User: The target is a transcription factor protein, possibly just one domain of it: MIQGMETEQRVDLLLSLTNVRSESQISALKRHFVDGLNASACAAFEGIPESNFQRVIDRVQEVDAKIEQIKDLDWARFKSEK

The starting nanobody, numbered sequentially along its chain, is: QVQLQESGGGLVQPGGSLRLSCAASGLTYSNYAWSWYRQAPGKERELVATTSHRGDRTQYADSVKGRFTISRDNAKNTVSLQMNSLKPEDTAVYYCNLNAFDYYGSEDYWGQGTQVTVSS

Folding the sequences together gives this model.
Amino acid sequence: MIQGMETEQRVDLLLSLTNVRSESQISALKRHFVDGLNASACAAFEGIPESNFQRVIDRVQEVDAKIEQIKDLDWARFKSEK
Amino acid sequence: QVQLQESGGGLVQPGGSLRLSCAASGLTYSNYAWSWYRQAPGKERELVATTSHRGDRTQYADSVKGRFTISRDNAKNTVSLQMNSLKPEDTAVYYCNLNAFDYYGSEDYWGQGTQVTVSS
Repeated sequence: MIQGMETEQRVDLLLSLTNVRSESQISALKRHFVDGLNASACAAFEGIPESNFQRVIDRVQEVDAKIEQIKDLDWARFKSEK
Repeated sequence: QVQLQESGGGLVQPGGSLRLSCAASGLTYSNYAWSWYRQAPGKERELVATTSHRGDRTQYADSVKGRFTISRDNAKNTVSLQMNSLKPEDTAVYYCNLNAFDYYGSEDYWGQGTQVTVSS
């Protein structure tokens, strides 16, 4: 995921594959990835420690990386199935 | 190299107003989110206000809502903080922060700070 370039729908889908349930963490993620606010500012507004927010970012980025790998495998299959 | 310079601080009576400005030079990234922070003596630095790279998302600390207004001027590469109805509790060193980012990375830049003192 890229700061300021995501949709809320995509963030919600990625979150659904995690155990993250905190409203403050979810709000901070959307302000960072959808709205493009600085990660430290997002954590500050939600009153969450930066280290805890960074762990949530890392978790969602790990899920996103696996989804991209799955997409790469599917794309290769589509190319071979003309 | 990116450099930030704050200005507009000073001494003001309770109920007064000040306008802080921060000017950036050496900008190379495509997107810039601006923030204002403050640090009072013996306290941790706190976020006061922030605005997004598009200018369409702005947030304020609860302690300043309705009194402070953040604004940006992309043509001049500046951010401003209009501070109204100032209270002694607003006394602090105020810092501007520039979060510069693009597809490949993100960096934070800080000004040196400007003193705001609210006293009778």

Model: All structures and binding outcomes here come from computer prediction, not from measurement.

User: Trial 1 is A33->F in the binder's CDR1, where the alanine only grazes the target's G36. What happens?

Model: The predicted effect is strongly negative. The model can no longer place the nanobody with confidence. A small residue facing a target loop may simply leave no room for a phenyl ring. The starting design remains the baseline.

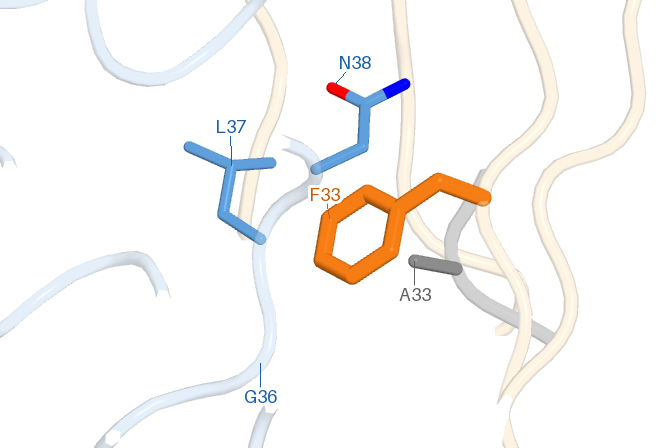
A33->F near the target's G36, L37 and N38, with the old side chain gray, the new one orange and target residues blue. Each close-up shows one of several predicted models, with close polar atoms joined by dashes; the description keeps to bonds found in a majority of the models.

User: Trial 2 is R57->H in CDR2. The arginine lies against the target's D35 and forms a salt bridge with it, while also sitting near the target's R31.

Model: This ranks better and becomes the baseline. Histidine keeps the contact with D35 without the salt bridge, and the binder's T50 gains contact with the target's A41. Since histidine is mostly neutral, relief from repulsion by R31 probably outweighs the lost charge pair.

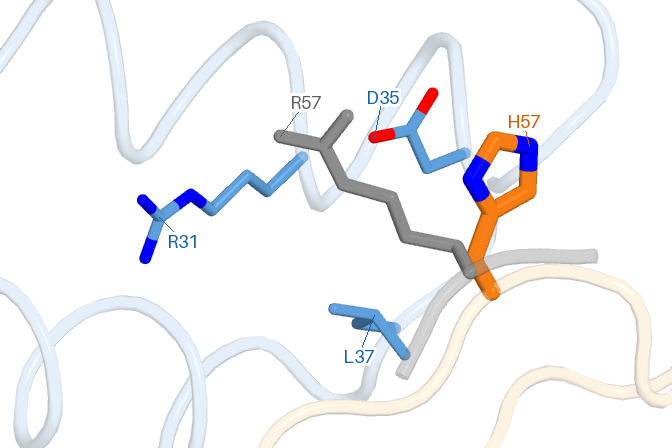
R57->H beside the target's R31, D35 and L37.

User: What about trial 3, S106->G in CDR3? The serine just brushes the target's Q3.

Model: Predicted affinity is essentially unchanged, so the baseline stays. Glycine makes no consistent contact with the target, which suggests the serine contributes little.

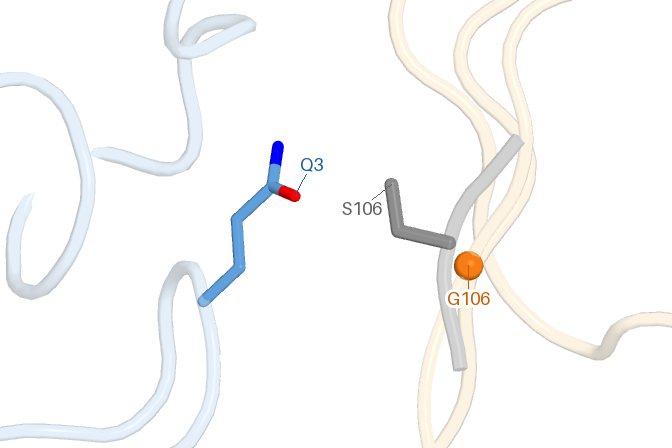
S106->G near the target's Q3.

User: Trial 4 combines Q59->E in CDR2 with N99->R in CDR3. Q59 rests on the target's F45, while N99 hydrogen-bonds to its Q3 and sits against its N38.

Model: The pair ranks far worse and is dropped. No reliable binding arrangement emerges. A long, charged arginine could be hard to fit where asparagine makes close polar contacts, but this trial alone cannot separate the swaps.

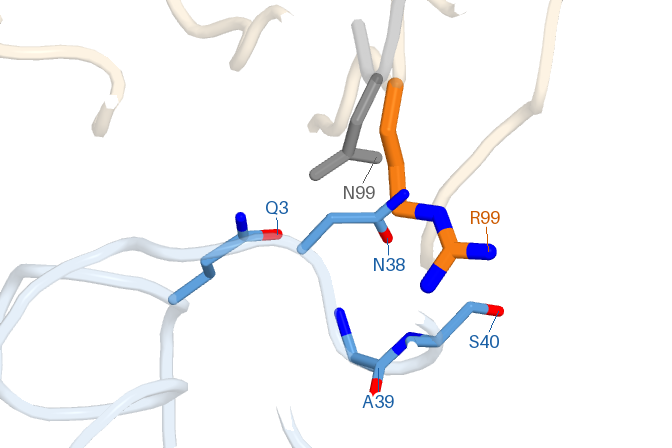
N99->R, laid onto the earlier design's pose, with the target's Q3, N38, A39 and S40.

User: Trial 5 makes two CDR3 swaps, F101->Q and Y103->I. F101 leans on the target's Q3, and Y103 on its I2.

Model: Together they are expected to hurt badly, and neither is kept. The nanobody's placement becomes uncertain. Flat aromatic rings may be what covers the target's N-terminal stretch well, though either loss could be responsible.

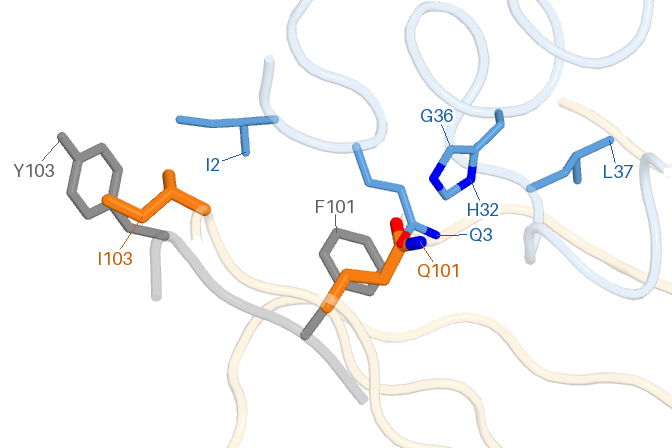
F101->Q and Y103->I, laid onto the earlier design's pose, with the target's I2, Q3, H32, G36 and L37.

User: Trial 6 takes Q59->E alone, again replacing the glutamine that rests on the target's F45.

Model: It ranks about level with the baseline, which stays. Glutamate retains the F45 contact and forms a salt bridge with the target's R31. The cost of stripping water from a charge beside a hydrophobic ring may cancel that gain. The result also points to N99->R as the likely trouble in trial 4.

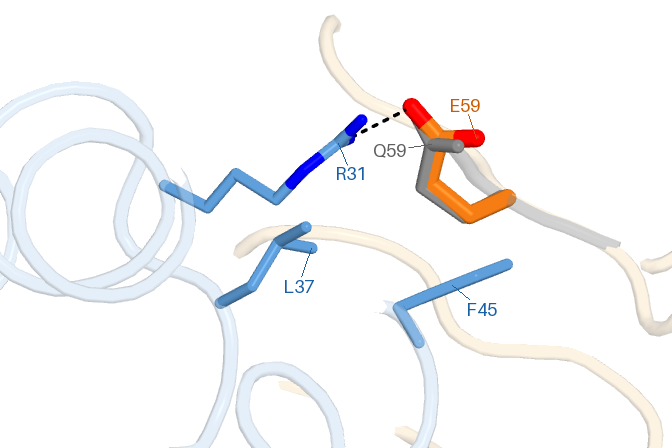
Q59->E among the target's R31, L37 and F45.

User: Trial 7 pairs N97->Q with S106->N, both in CDR3. N97 hydrogen-bonds to the target's N38, and S106 has only its faint contact with Q3.

Model: Predicted affinity rises, and both swaps join the baseline. Q97 only skims N38, but N106 hydrogen-bonds to Q3. Elsewhere, the binder's N99 adds a hydrogen bond to N38, and its S52 settles against the target's G36. A better matched network of amides is a plausible reason, though neither swap can be credited alone.

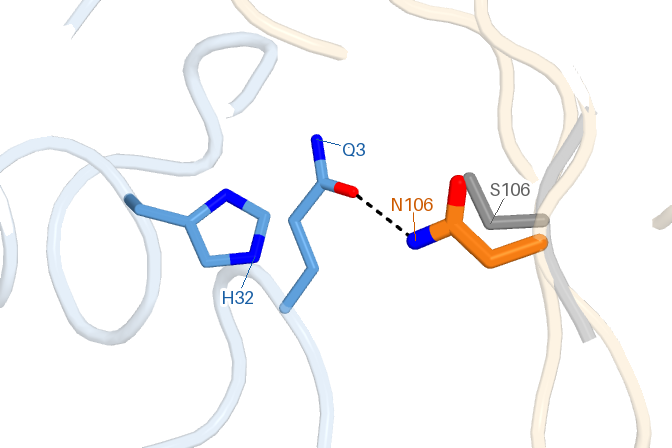
S106->N near the target's Q3 and H32.

User: In trial 8, N106->Y replaces the asparagine that now hydrogen-bonds to the target's Q3. How does it fare?

Model: It ranks far worse, so N106 stays. Tyrosine loses the bond and finds no lasting contact with the target. Serine and glycine rank alike here earlier without that bond, so its loss may not be the whole explanation. The bulky ring could also disturb CDR3.

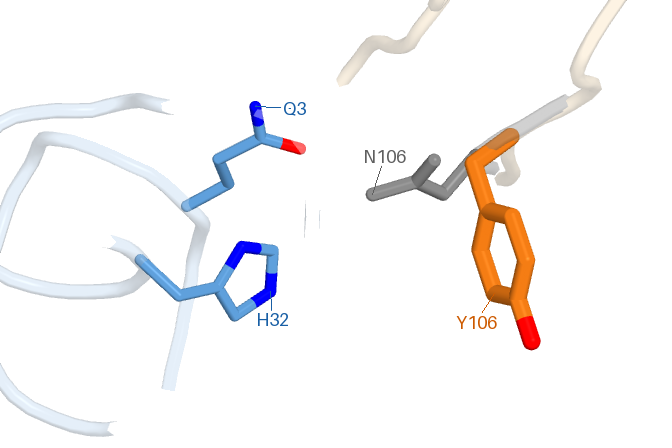
N106->Y near the target's Q3 and H32.

User: Trial 9 is N99->Y. In the baseline, this asparagine hydrogen-bonds to the target's Q3 and N38 and nestles against N38.

Model: Predicted affinity falls sharply, and the swap is discarded. The model finds no convincing way to dock the variant. A compact amide can donate and accept hydrogen bonds at short range, and tyrosine is probably too large to link the same partners.

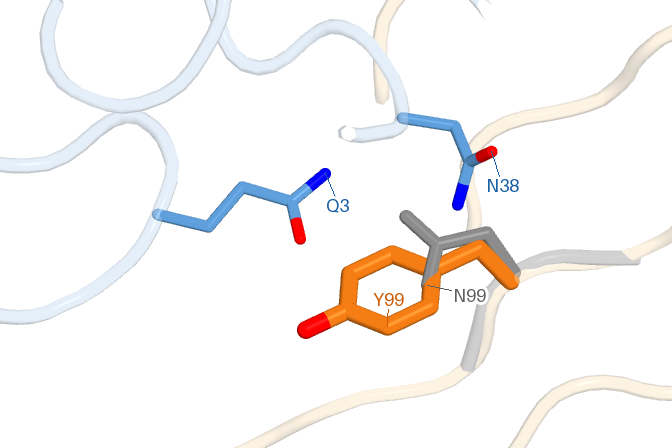
N99->Y, laid onto the earlier design's pose, with the target's Q3 and N38.

User: Trial 10 is S35->F in CDR1. The serine makes only glancing contact with the target's A41.

Model: This swap is expected to hurt a great deal, leaving the baseline as it is. The predicted complex becomes unreliable. As with binder position 33, a light contact need not mean spare room, and the ring probably crowds the interface.

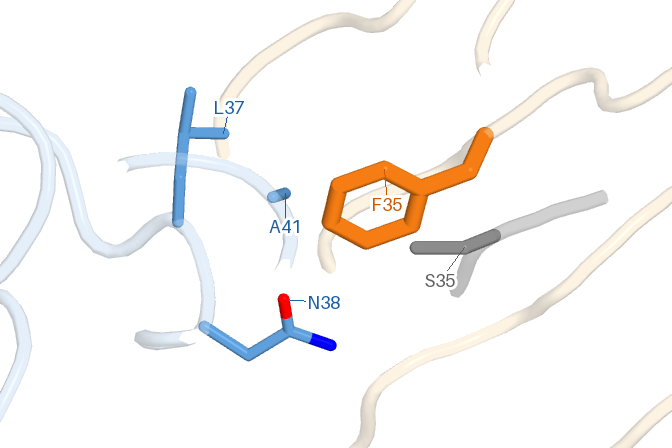
S35->F near the target's L37, N38 and A41.

User: Trial 11 combines Q59->W and Q97->H. Q59 currently hydrogen-bonds to the target's R31 and rests on F45, while Q97 lightly touches the target's N38.

Model: The combination ranks worse and is not carried forward. W59 keeps the F45 contact but loses the hydrogen bond, and H97 still only skims N38. The binder's L47 comes off F45, and its S52 shifts from the target's G36 to L37. Tryptophan's bulk may be displacing its neighbors, although histidine could share the blame.

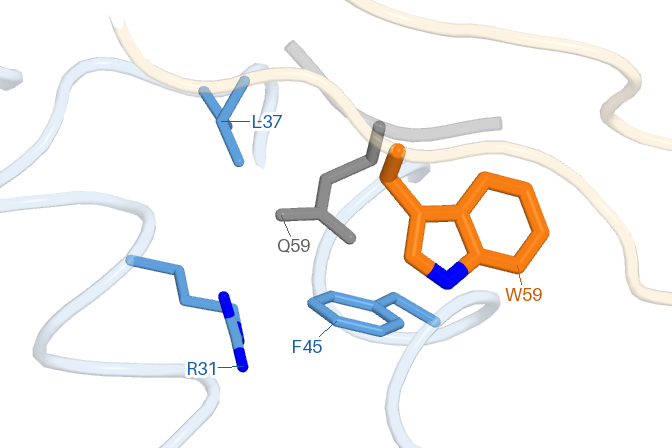
Q59->W among the target's R31, L37 and F45.

User: Trial 12 is Y103->F, removing the hydroxyl from the CDR3 ring that lies on the target's I2.

Model: The predicted effect is neutral, and the baseline keeps tyrosine. Phenylalanine touches both I2 and M5 of the target, while the binder's Q59 loses its hydrogen bond to R31. The hydroxyl appears dispensable, as one would expect for a contact with hydrophobic side chains.

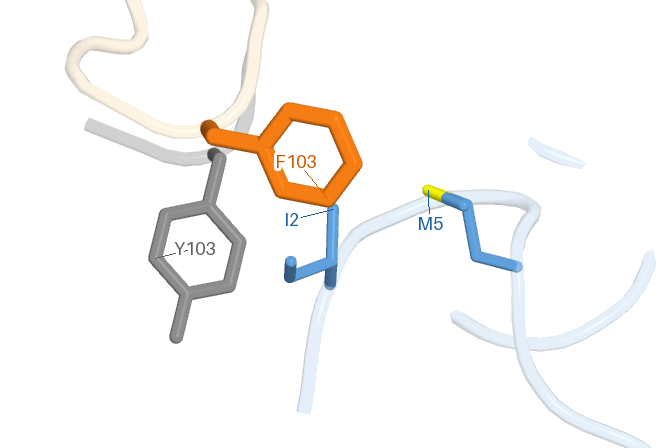
Y103->F beside the target's I2 and M5.

User: Trial 13 makes S52->P in CDR2 together with N106->Y. S52 sits against the target's G36, and N106 hydrogen-bonds to its Q3.

Model: The predicted effect is heavily negative, so both are left behind. The variant has no dependable docked position. Proline might distort the CDR2 backbone, but N106->Y already ranks far worse by itself, so little can be concluded about proline.

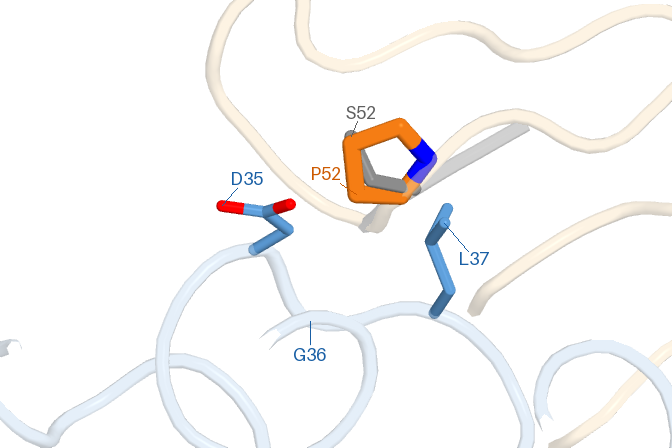
S52->P near the target's D35, G36 and L37.

User: Trial 14 pairs N99->Q with F101->Y. N99 links the target's Q3 and N38 through hydrogen bonds, and F101 leans on Q3.

Model: This ranks far below the baseline, which stands. Although each swap adds only a methylene or a hydroxyl, the model cannot settle on a binding mode. An exact length requirement at position 99 would fit the arginine and tyrosine results, but the new hydroxyl at 101 could also be responsible.

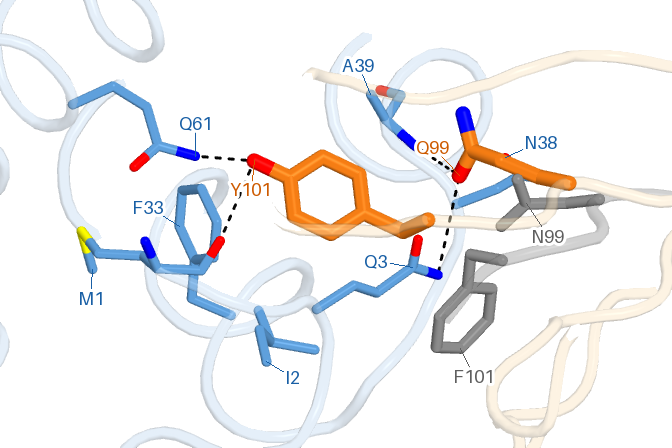
N99->Q and F101->Y, laid onto the earlier design's pose, with the target's M1, I2, Q3, F33, N38, A39 and Q61.

User: Trial 15 is Q59->I, replacing the glutamine that hydrogen-bonds to the target's R31 and rests on its F45.

Model: The swap is expected to help, and it enters the baseline. Isoleucine gives up the hydrogen bond and packs against R31, L37 and F45. The binder's framework Y37 gains a hydrogen bond to the backbone of the target's A41, and S52 reaches the target's L37, while the binder's L47 loses touch with A44. This patch seems to prefer a medium-sized hydrophobic side chain, which fits the lack of gain from glutamate and the poorer ranking of the tryptophan variant.

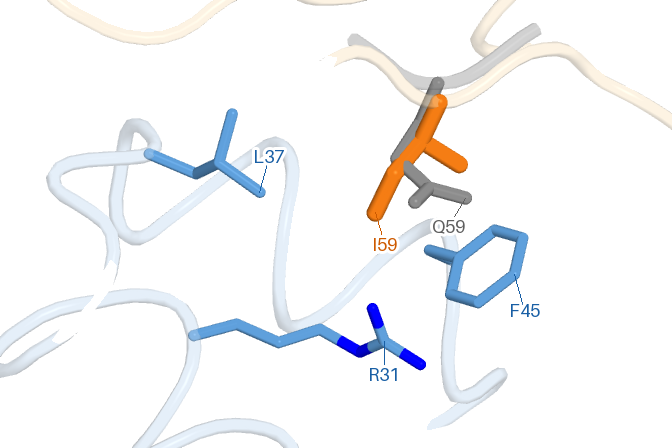
Q59->I among the target's R31, L37 and F45.

User: Trial 16 is S52->L in CDR2, where the serine now touches the target's G36 and L37.

Model: Predicted affinity falls steeply, so serine stays. Leucine touches the same residues, and the binder's H57 gains contact with L37. However, the binder's H53 leaves the target's G4, and R54 loses its hydrogen bond to the G4 backbone. The larger side chain probably pushes the tip of CDR2 away.

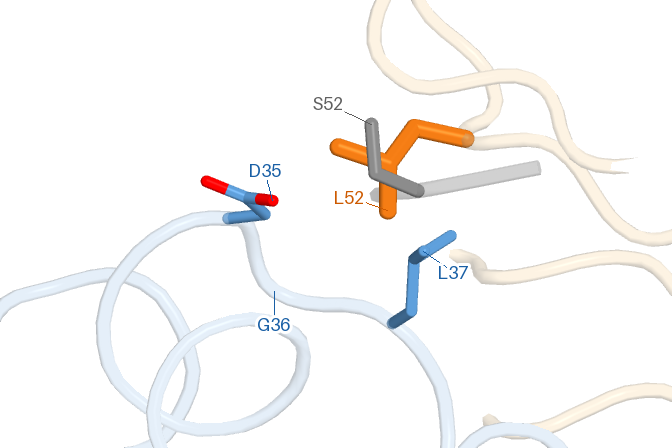
S52->L near the target's D35, G36 and L37.

User: Which design is best overall?

Model: The design from trial 15, carrying R57->H, Q59->I, N97->Q and S106->N. It ranks far better than the start, and its interface is predicted with confidence. Its sequence is: QVQLQESGGGLVQPGGSLRLSCAASGLTYSNYAWSWYRQAPGKERELVATTSHRGDHTIYADSVKGRFTISRDNAKNTVSLQMNSLKPEDTAVYYCQLNAFDYYGNEDYWGQGTQVTVSS

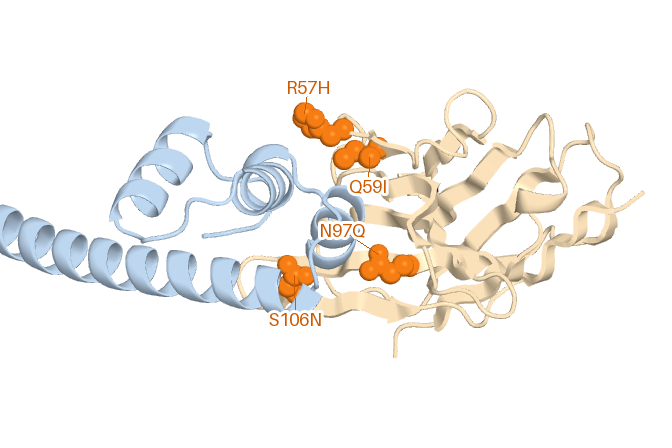
The final complex, with the target pale blue, the binder pale orange and side chains that differ from the start as orange spheres.

User: What does this target want from a binder?

Model: The predictions favor compact polar side chains around the target's Q3 and N38. In the final model, binder N99 hydrogen-bonds to both, N106 to Q3, and Q97 and D108 to N38. Every variant replacing N99 ranks far worse, though only tyrosine is tried alone. The binder's aromatic F101 and Y103 cover Q3 and I2, with phenylalanine serving about equally well at 103.

The target's hydrophobic patch of L37, A41 and F45 is predicted to suit medium-sized nonpolar residues, namely binder I59 and L47, supported by T50 and by Y37's bond to the A41 backbone. Near the target's R31 and D35, histidine is favored over arginine at binder position 57. A small residue at 52 appears to let H53 and R54 stay against the target's G4.

The predictions argue against bulky side chains at binder positions 33, 35, 52, 99 and 106, and against a positive charge close to the target's R31. They also give little reason to chase salt bridges, since losing the one to D35 accompanies a better ranking and adding one to R31 brings no clear gain.